A binder for the HAD family hydrolase of the Citrobacter freundii complex faces a chemically mixed site, where helices, strands and loops present hydrophobic side chains, charges and exposed backbone. Covering such a surface displaces water, which is favorable around nonpolar groups but costly for polar groups left without a partner.

The binder here is a nanobody, whose three variable loops are CDR1, CDR2 and CDR3. Residues are numbered sequentially along each chain, not by an antibody convention. Nothing is measured: the structures are predicted, and each outcome comes from comparing their computed interfaces.

Target sequence: MKTVVYDLDGTISKINTFKAWIIFSLLYSFVVLNIRDVIKIIELIVGRVLKKIDRVSFKENLLKMQNNNNWKRPGTYFANFIIPIFLRKDMMSHQNFDFRLLATAAPAIYVLPFFEKYGYFTDVICTDFDQYGVFCETLADIKAKAVLARLNNIEIDLFYTDHSDDIPLAKYSRKIILVHPTEDTINKFKLADINIPYELY

Starting nanobody: QVQLQESGGGLVQAGGSLRLSCAASGSLSDFLTLGWYRQAPGKEREFVAAIVSNGKINYADSVKGRFTISRDNAKNTVYLQMNSLKPEDTAVYYCAVTYKDQPNYRYWGQGTQVTVSS

The predicted pose of the binder on its target:
């Protein structure tokens, strides 16, 4: 049984889709004249710029306000029409692998419609709220734990990632593809002293 | 949450056929993925086949052309038709689903034994 795992942002997607989602969310709210949502999104952005809220709180608060039926269609539109502009489609070339898992910190609101549009992936793990309403960002150790549980602790044959946040998951991989990594990311992989071969994309 | 009950397992001669059924306690339209997995004695659980909510069907290479996954939404049931069975197909077969609104959690059935004699 062969497994490949992909990150989304900076990996399959050339861009950070969540940053694009913030911009899209503001523009959409303005276009549909939802002034309350416009004000809320601006307040979150200002709070983040002024460092009054941290990254995780910003993400959680934005996604919490979007956790309703009014945001389902915008999520699907973003997945169907915006994300495809930035895809590295040639990377989705392992149809002979039994598992092709999308594992991302990007949020369910657009990741699930994206997964449903592209029949290449066999499974998906993404940031969402649990059944008790608790925010769970699938990043770093949390992503690694979720992926290993989904794979029943089977080793990953091939892992595509662009960022050092994925080092915890990379430790369980036979081969890593670093996708257009920064020098900082390369250095962090070297310092992590993982004995796993990696290639540059 | 969902309860999954597999049925249709049993003993069959090599070259024979079996049809597995998985009855779900809820609507199949609520699921992102619906699949079959198997675990042979002393081995890790392995993927067999799955239906994604977009209609895409995926098979493990070892079963392509022999196994067919399908579903009946009216009966809330997922099927695995297994043809040309081999002794190496002997395993406990599990049905598994992932909810659209809980993509990080997979729900499993109890499993059904399939034994293929030579």
């Amino acid at each position: 049984m062969k497994t490949v795992v992909y990150d989304l942002d900076g990996t399959i997607s050339k861009i950070n889709t969540f940053k694009a989602w913030i911009i899209f969310s503001l523009l959409y709210s303005f276009v549909v004249l939802n002034i309350r949502d416009v004000i809320k999104i601006i307040e979150l952005i200002v709070g983040r710029v002024l460092k009054k809220i941290d990254r995780v709180s910003f993400k959680e608060n934005l996604l919490k306000m979007q956790n309703n039926n009014n945001w389902k269609r915008p999520g699907t539109y973003f997945a169907n029409f915006i994300i495809p502009i930035f895809l590295r489609k040639d990377m989705m070339s392992h149809q002979n692998f039994d598992f092709r898992l999308l594992a991302t910190a990007a949020p369910a609101i657009y990741v699930l419609p994206f997964f449903e549009k592209y029949g290449y992936f066999t499974d998906v793990i993404c940031t969402d709220f649990d059944q008790y309403g608790v925010f769970c960002e699938t990043l770093a150790d949390i992503k690694a734990k979720a992926v290993l549980a989904r794979l029943n602790n089977i080793e990953i044959d091939l892992f595509y990632t662009d960022h050092s946040d994925d080092i915890p998951l990379a430790k369980y991989s036979r081969k890593i593809i670093l996708v257009h990594p920064t020098e900082d990311t390369i250095n962090k992989f070297k310092l992590a002293d993982i004995n796993i071969p990696y290639e540059l994309y | 949450q969902v309860q999954l009950q597999e049925s249709g397992g049993g003993l069959v001669q090599a070259g024979g056929s079996l049809r597995l059924s998985c009855a779900a306690s809820g609507s199949l339209s609520d699921f992102l993925t619906l699949g079959w997995y198997r675990q042979a004695p002393g081995k890790e659980r392995e993927f067999v086949a799955a239906i994604v909510s977009n209609g895409k069907i995926n098979y493990a290479d070892s079963v392509k052309g022999r196994f067919t996954i399908s579903r009946d939404n009216a009966k809330n049931t997922v099927y695995l038709q297994m043809n040309s069975l081999k002794p190496e197909d002997t395993a406990v077969y599990y049905c598994a689903v992932t909810y659209k609104d809980q993509p990080n959690y997979r729900y499993w059935g109890q499993g059904t034994q399939v034994t293929v004699s030579s």

## Variant 1: K56N

The first swap replaces Lys56 in CDR2, whose contacts are unknown because the model cannot place the starting design reliably. Predicted affinity increases, and this variant becomes the current lead. Asn56 rests against target Gly119 and hydrogen-bonds to its backbone. A short, neutral amide probably suits this loop better than a long, charged chain.

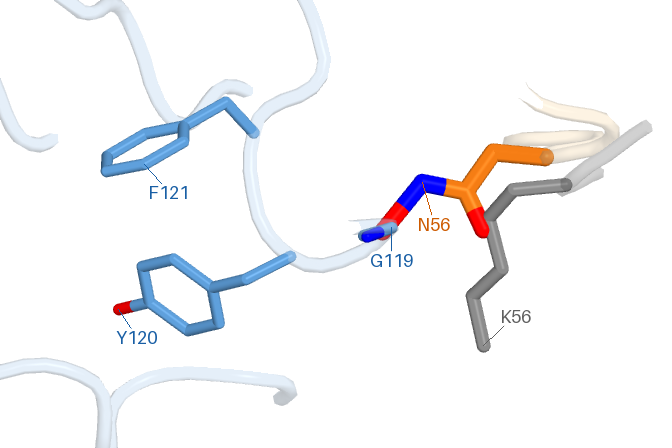
K56N is shown near target Gly119, Tyr120 and Phe121, with the old side chain gray, the new one orange and target residues blue. Throughout, dashed lines are the polar contacts of just the one model drawn; the text follows the consensus of the predictions, so the two can differ.

## Variant 2: V52I

Val52 in CDR2 lies against target Phe115, a helix residue. Lengthening it to isoleucine leaves the prediction essentially level, so the swap is not kept. Ile52 meets the same ring, and its extra carbon apparently adds little here.

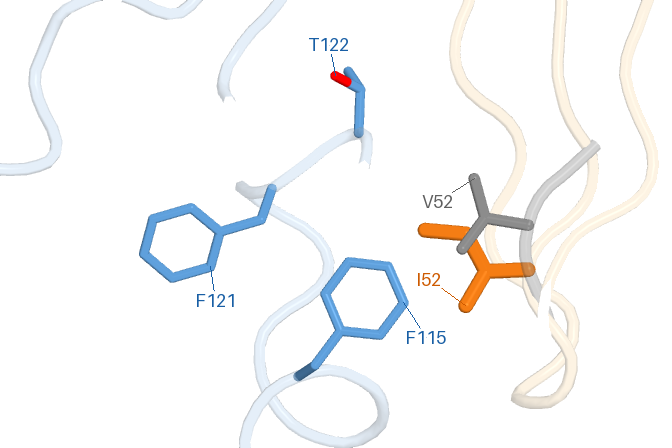
V52I is shown with target Phe115, Phe121 and Thr122.

## Variant 3: N104W

Tryptophan replaces Asn104 in CDR3, which hydrogen-bonds to the backbone of target Cys126 and, through its own backbone, to target Arg150. The variant is predicted to bind far worse and is dropped. No reliable complex emerges, possibly because the large indole cannot fit where the small amide sits.

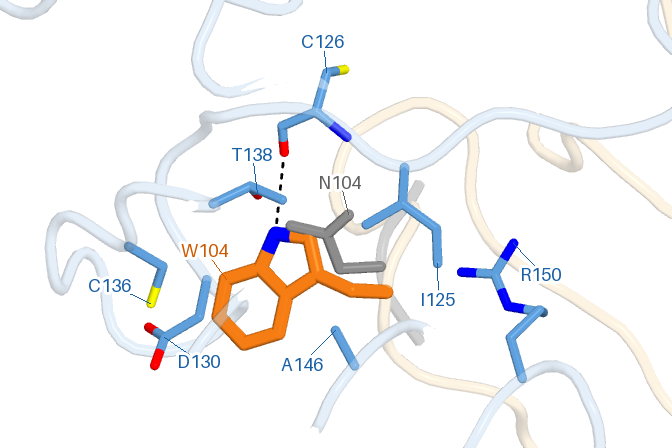
N104W appears among target Ile125, Cys126, Thr138 and Arg150.

## Variant 4: N58F

Asn58 in CDR2 hydrogen-bonds to target Arg100 and touches target Thr122. With phenylalanine there, the design comes out ahead in the prediction and becomes the current lead. Phe58 gives up the hydrogen bond but lies against both residues, suggesting that broad packing is worth more here than the polar link.

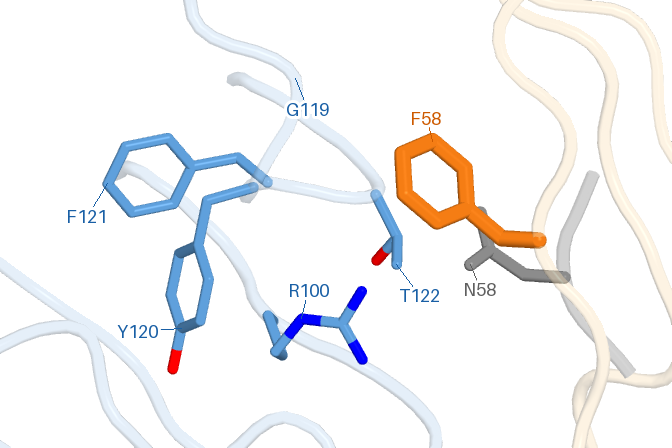
N58F is drawn beside target Arg100 and Gly119 through Thr122.

## Variant 5: V52I and N54H

Two CDR2 residues change together: Val52, which contacts target Phe115, and Asn54, which touches target Glu116 and hydrogen-bonds to its backbone. Predicted affinity increases sharply, and both swaps are carried forward.

Ile52 now reaches Glu116 as well as Phe115. His54 stays against Glu116 without the hydrogen bond, while the binder's Asn56 gains one to that backbone. The loop may be settling more snugly on the helix. V52I alone made little difference earlier, but N54H is not tested alone, so the gain could come from histidine or from the combination.

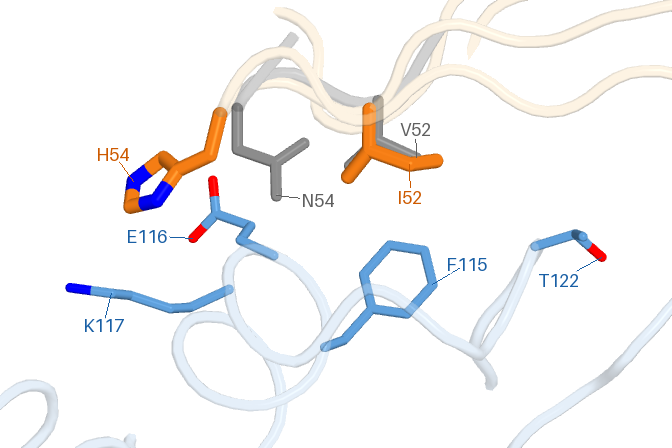
V52I and N54H are shown with target Phe115, Glu116, Lys117 and Thr122.

## Variant 6: I52W and P103N

These swaps replace Ile52, which sits on target Phe115 and Glu116, and CDR3's Pro103, which contacts target Leu112, Cys126 and Asp128 and makes a backbone hydrogen bond to target Arg150. By the model, the variant is far less likely to bind, and it is discarded. Its placement is uncertain. Crowding by tryptophan or loss of proline's rigidity could be responsible, but the two cannot be separated.

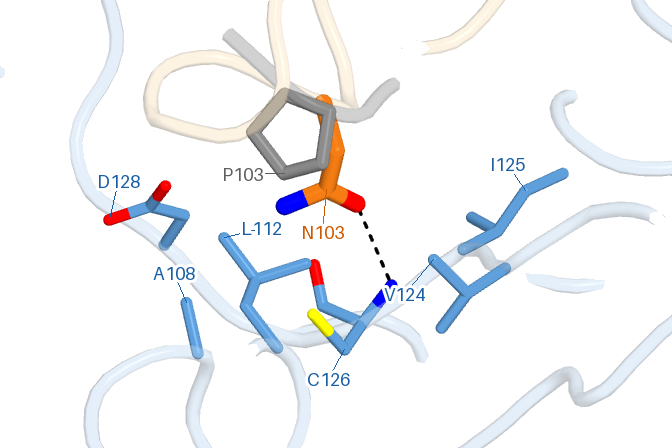
P103N is shown near target Leu112, Cys126 and Asp128.

## Variant 7: R106I

Arg106 in CDR3 forms a salt bridge with target Asp123 but also presses against target Arg150, another positive charge. The isoleucine variant is superior by the score and becomes the current lead.

Ile106 keeps the Arg150 contact. Elsewhere, the binder's Tyr37 picks up target Phe99, and its Pro103 loses target Cys126. Relief of charge repulsion plausibly outweighs the lost salt bridge, which shows why all of a charged residue's neighbors deserve attention.

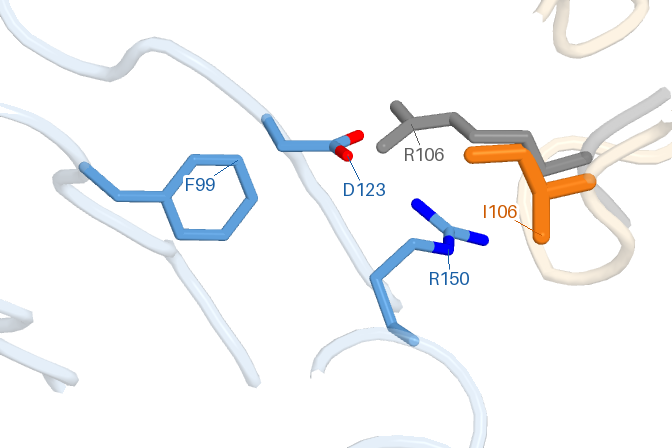
R106I appears with target Phe99, Asp123 and Arg150.

## Variant 8: T33V and N104M

Valine replaces CDR1's Thr33, which touches target Phe115. Methionine replaces Asn104, which now lies on target Ile125 while keeping its bonds to target Cys126 and Arg150. Predicted affinity is about unchanged, and neither swap is kept.

Val33 contacts target Phe115 and Asp123. Met104 retains the backbone bond to Arg150 but trades its other contacts for target Cys136 and Thr138. The binder's Pro103 regains Cys126, while its Ile52 and Phe58 lose target Glu116 and Tyr120, respectively. Gains and losses may simply cancel.

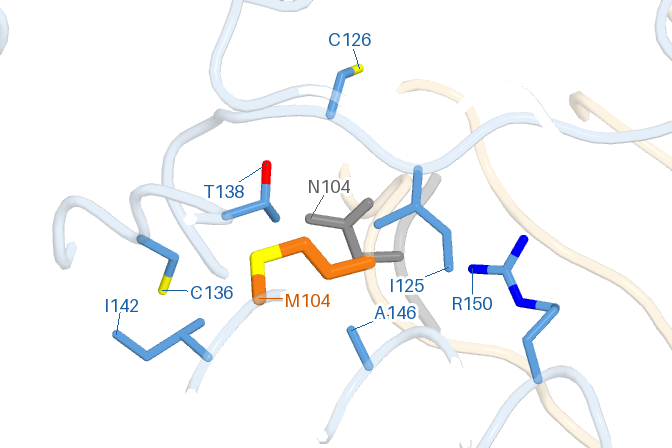
N104M is drawn among target Ile125, Cys126, Cys136, Thr138 and Arg150.

## Variant 9: L32F

Leu32 in CDR1 nestles against target Phe115 and Glu116. With phenylalanine in its place, the design falls far behind in the prediction, and the current lead stands. The model finds no convincing binding mode. Both side chains are hydrophobic, so the ring's size or shape is the likelier problem.

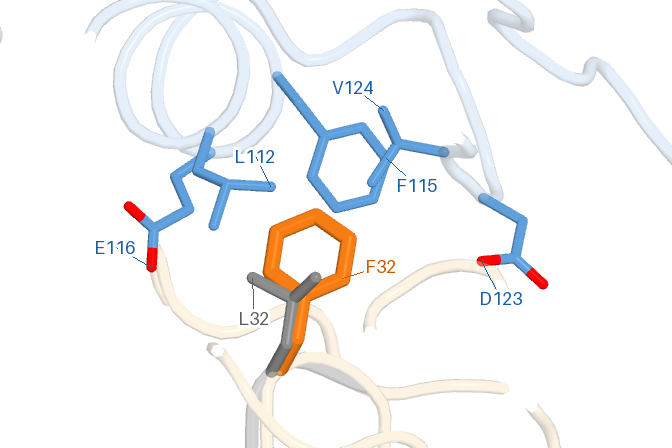
L32F is overlaid on the earlier design's pose, near target Leu112, Phe115 and Glu116.

## Variant 10: S53R and P103W

Arginine replaces CDR2's Ser53, a hydrogen-bond partner of target Glu116, and tryptophan replaces Pro103, which contacts target Leu112 and Arg150. Predicted affinity decreases steeply, and the pair is rejected. There is no dependable structure to inspect. Although arginine could in principle pair with glutamate, either enlargement might overfill the interface.

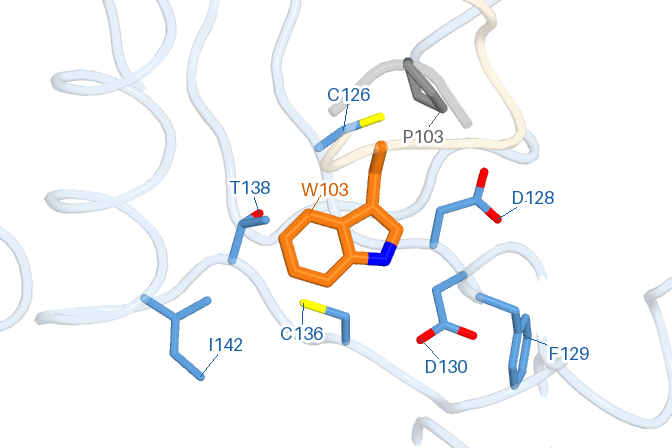
P103W is overlaid on the earlier design's pose, near target Cys126, Asp128 and Phe129.

## Variant 11: F58N and I106R

Two starting residues are restored, replacing Phe58, which by now covers the target loop from Gly119 to Thr122, and Ile106, which leans on target Arg150. The result is far inferior by the score, so both earlier swaps stay. The nanobody no longer docks reliably, perhaps through lost packing and renewed repulsion. That explanation is incomplete, since an earlier lead docks with both Asn58 and Arg106.

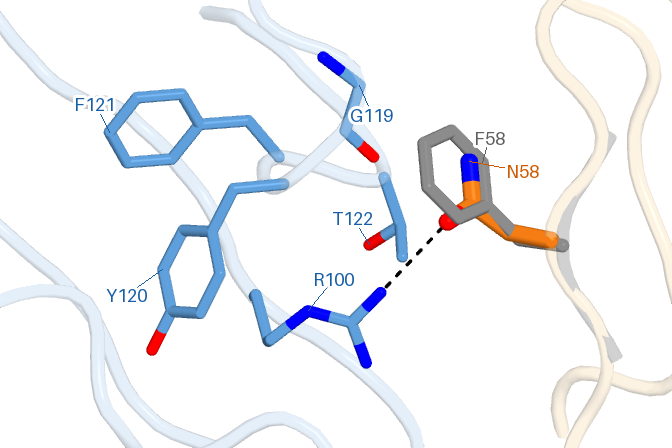
F58N is shown beside target Arg100 and Gly119 through Thr122.

## Variant 12: P103A

Alanine replaces Pro103, which touches target Leu112 and hydrogen-bonds through its backbone to target Arg150. The variant is predicted to bind worse and is set aside.

Ala103 keeps both interactions. The binder even gains hydrogen bonds, from Gln102 to the backbone of target Phe129 and Gln131 and from Asn104 to target Thr138. The contacts therefore do not explain the decline, though proline may help by holding CDR3 in shape.

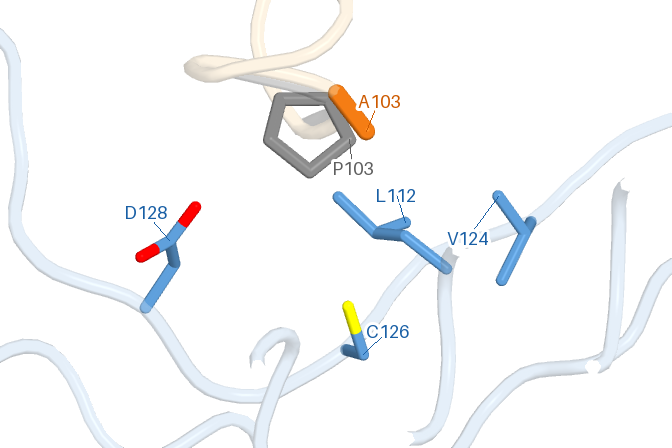
P103A appears with target Leu112, Val124, Cys126 and Asp128.

## Variant 13: L32V and F58T

Smaller, beta-branched residues replace Leu32, on target Phe115 and Glu116, and Phe58, on target Gly119 through Thr122. This design is much less likely to bind, by the model, and is not kept. Its position on the target is unresolved. Shorter side chains may fail to reach these surfaces, but neither swap can be blamed individually.

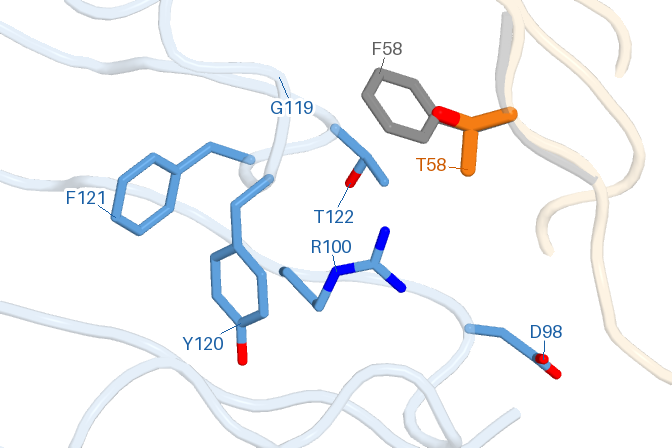
F58T is overlaid on the earlier design's pose, near target Arg100 and Gly119 through Thr122.

## Variant 14: T33F

Thr33, in contact with target Phe115, becomes phenylalanine. Predicted affinity decreases greatly, leaving the current lead in place. No trustworthy complex results. Since the similarly sized valine is accommodated in variant 8, bulk seems a likelier cause than loss of threonine's hydroxyl.

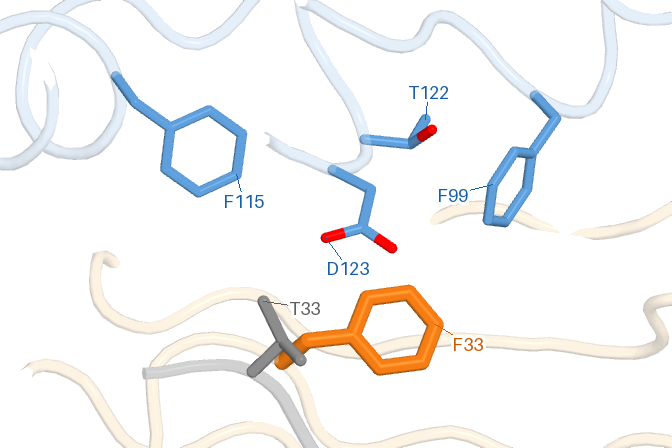
T33F is drawn with target Phe99, Phe115, Thr122 and Asp123.

## Variant 15: N104W

This swap is now made on the current lead, where Asn104 touches target Ile125 and hydrogen-bonds to target Cys126 and Arg150. It again comes out far behind in the prediction and is dropped, with no credible docking. Flexible methionine fits here in variant 8, so the rigid bulk of tryptophan probably matters more than the missing amide.

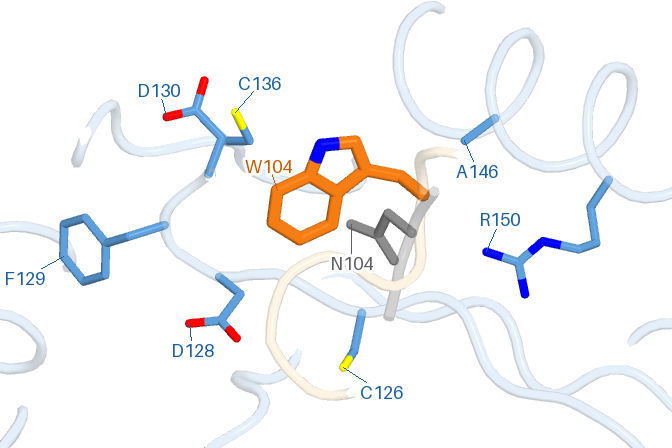
N104W is shown near target Cys126, Asp128, Cys136 and Arg150.

## What the target asks of a binder

The best design overall is variant 7, which carries V52I, N54H, K56N, N58F and R106I. It is predicted to bind far better than the start, and its interface is modelled with confidence.

Final nanobody: QVQLQESGGGLVQAGGSLRLSCAASGSLSDFLTLGWYRQAPGKEREFVAAIISHGNIFYADSVKGRFTISRDNAKNTVYLQMNSLKPEDTAVYYCAVTYKDQPNYIYWGQGTQVTVSS

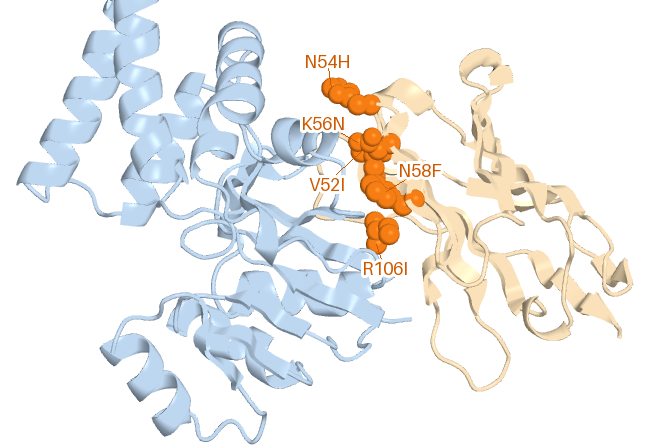
The whole final complex is shown with the target pale blue, the binder pale orange and the side chains that differ from the start as orange spheres.

Around target Phe115 and Glu116, the predictions favor modestly sized side chains at binder positions 32, 33 and 52, here leucine, threonine and isoleucine. Beside them is a polar rim, where Ser53 and Asn56 hydrogen-bond to Glu116 and His54 rests against it. An aromatic ring at binder position 58 suits the target loop from Gly119 to Thr122.

In CDR3, the predictions favor Pro103 against target Leu112 and an uncharged, hydrophobic Ile106 against target Arg150. Asn104 bonds to the backbone of target Cys126, though methionine appears tolerable alongside T33V. The framework, including Tyr37 and Phe47, extends the interface toward target Met1, Asp98 and Phe99, but no swap tests its contribution.

The predictions argue against aromatic bulk at binder positions 32, 33 and 104, positive charge at 56 and 106, and replacing Pro103 or shrinking Phe58. Across this site, they appear to reward close fit and compatible charge more than additional hydrogen bonds.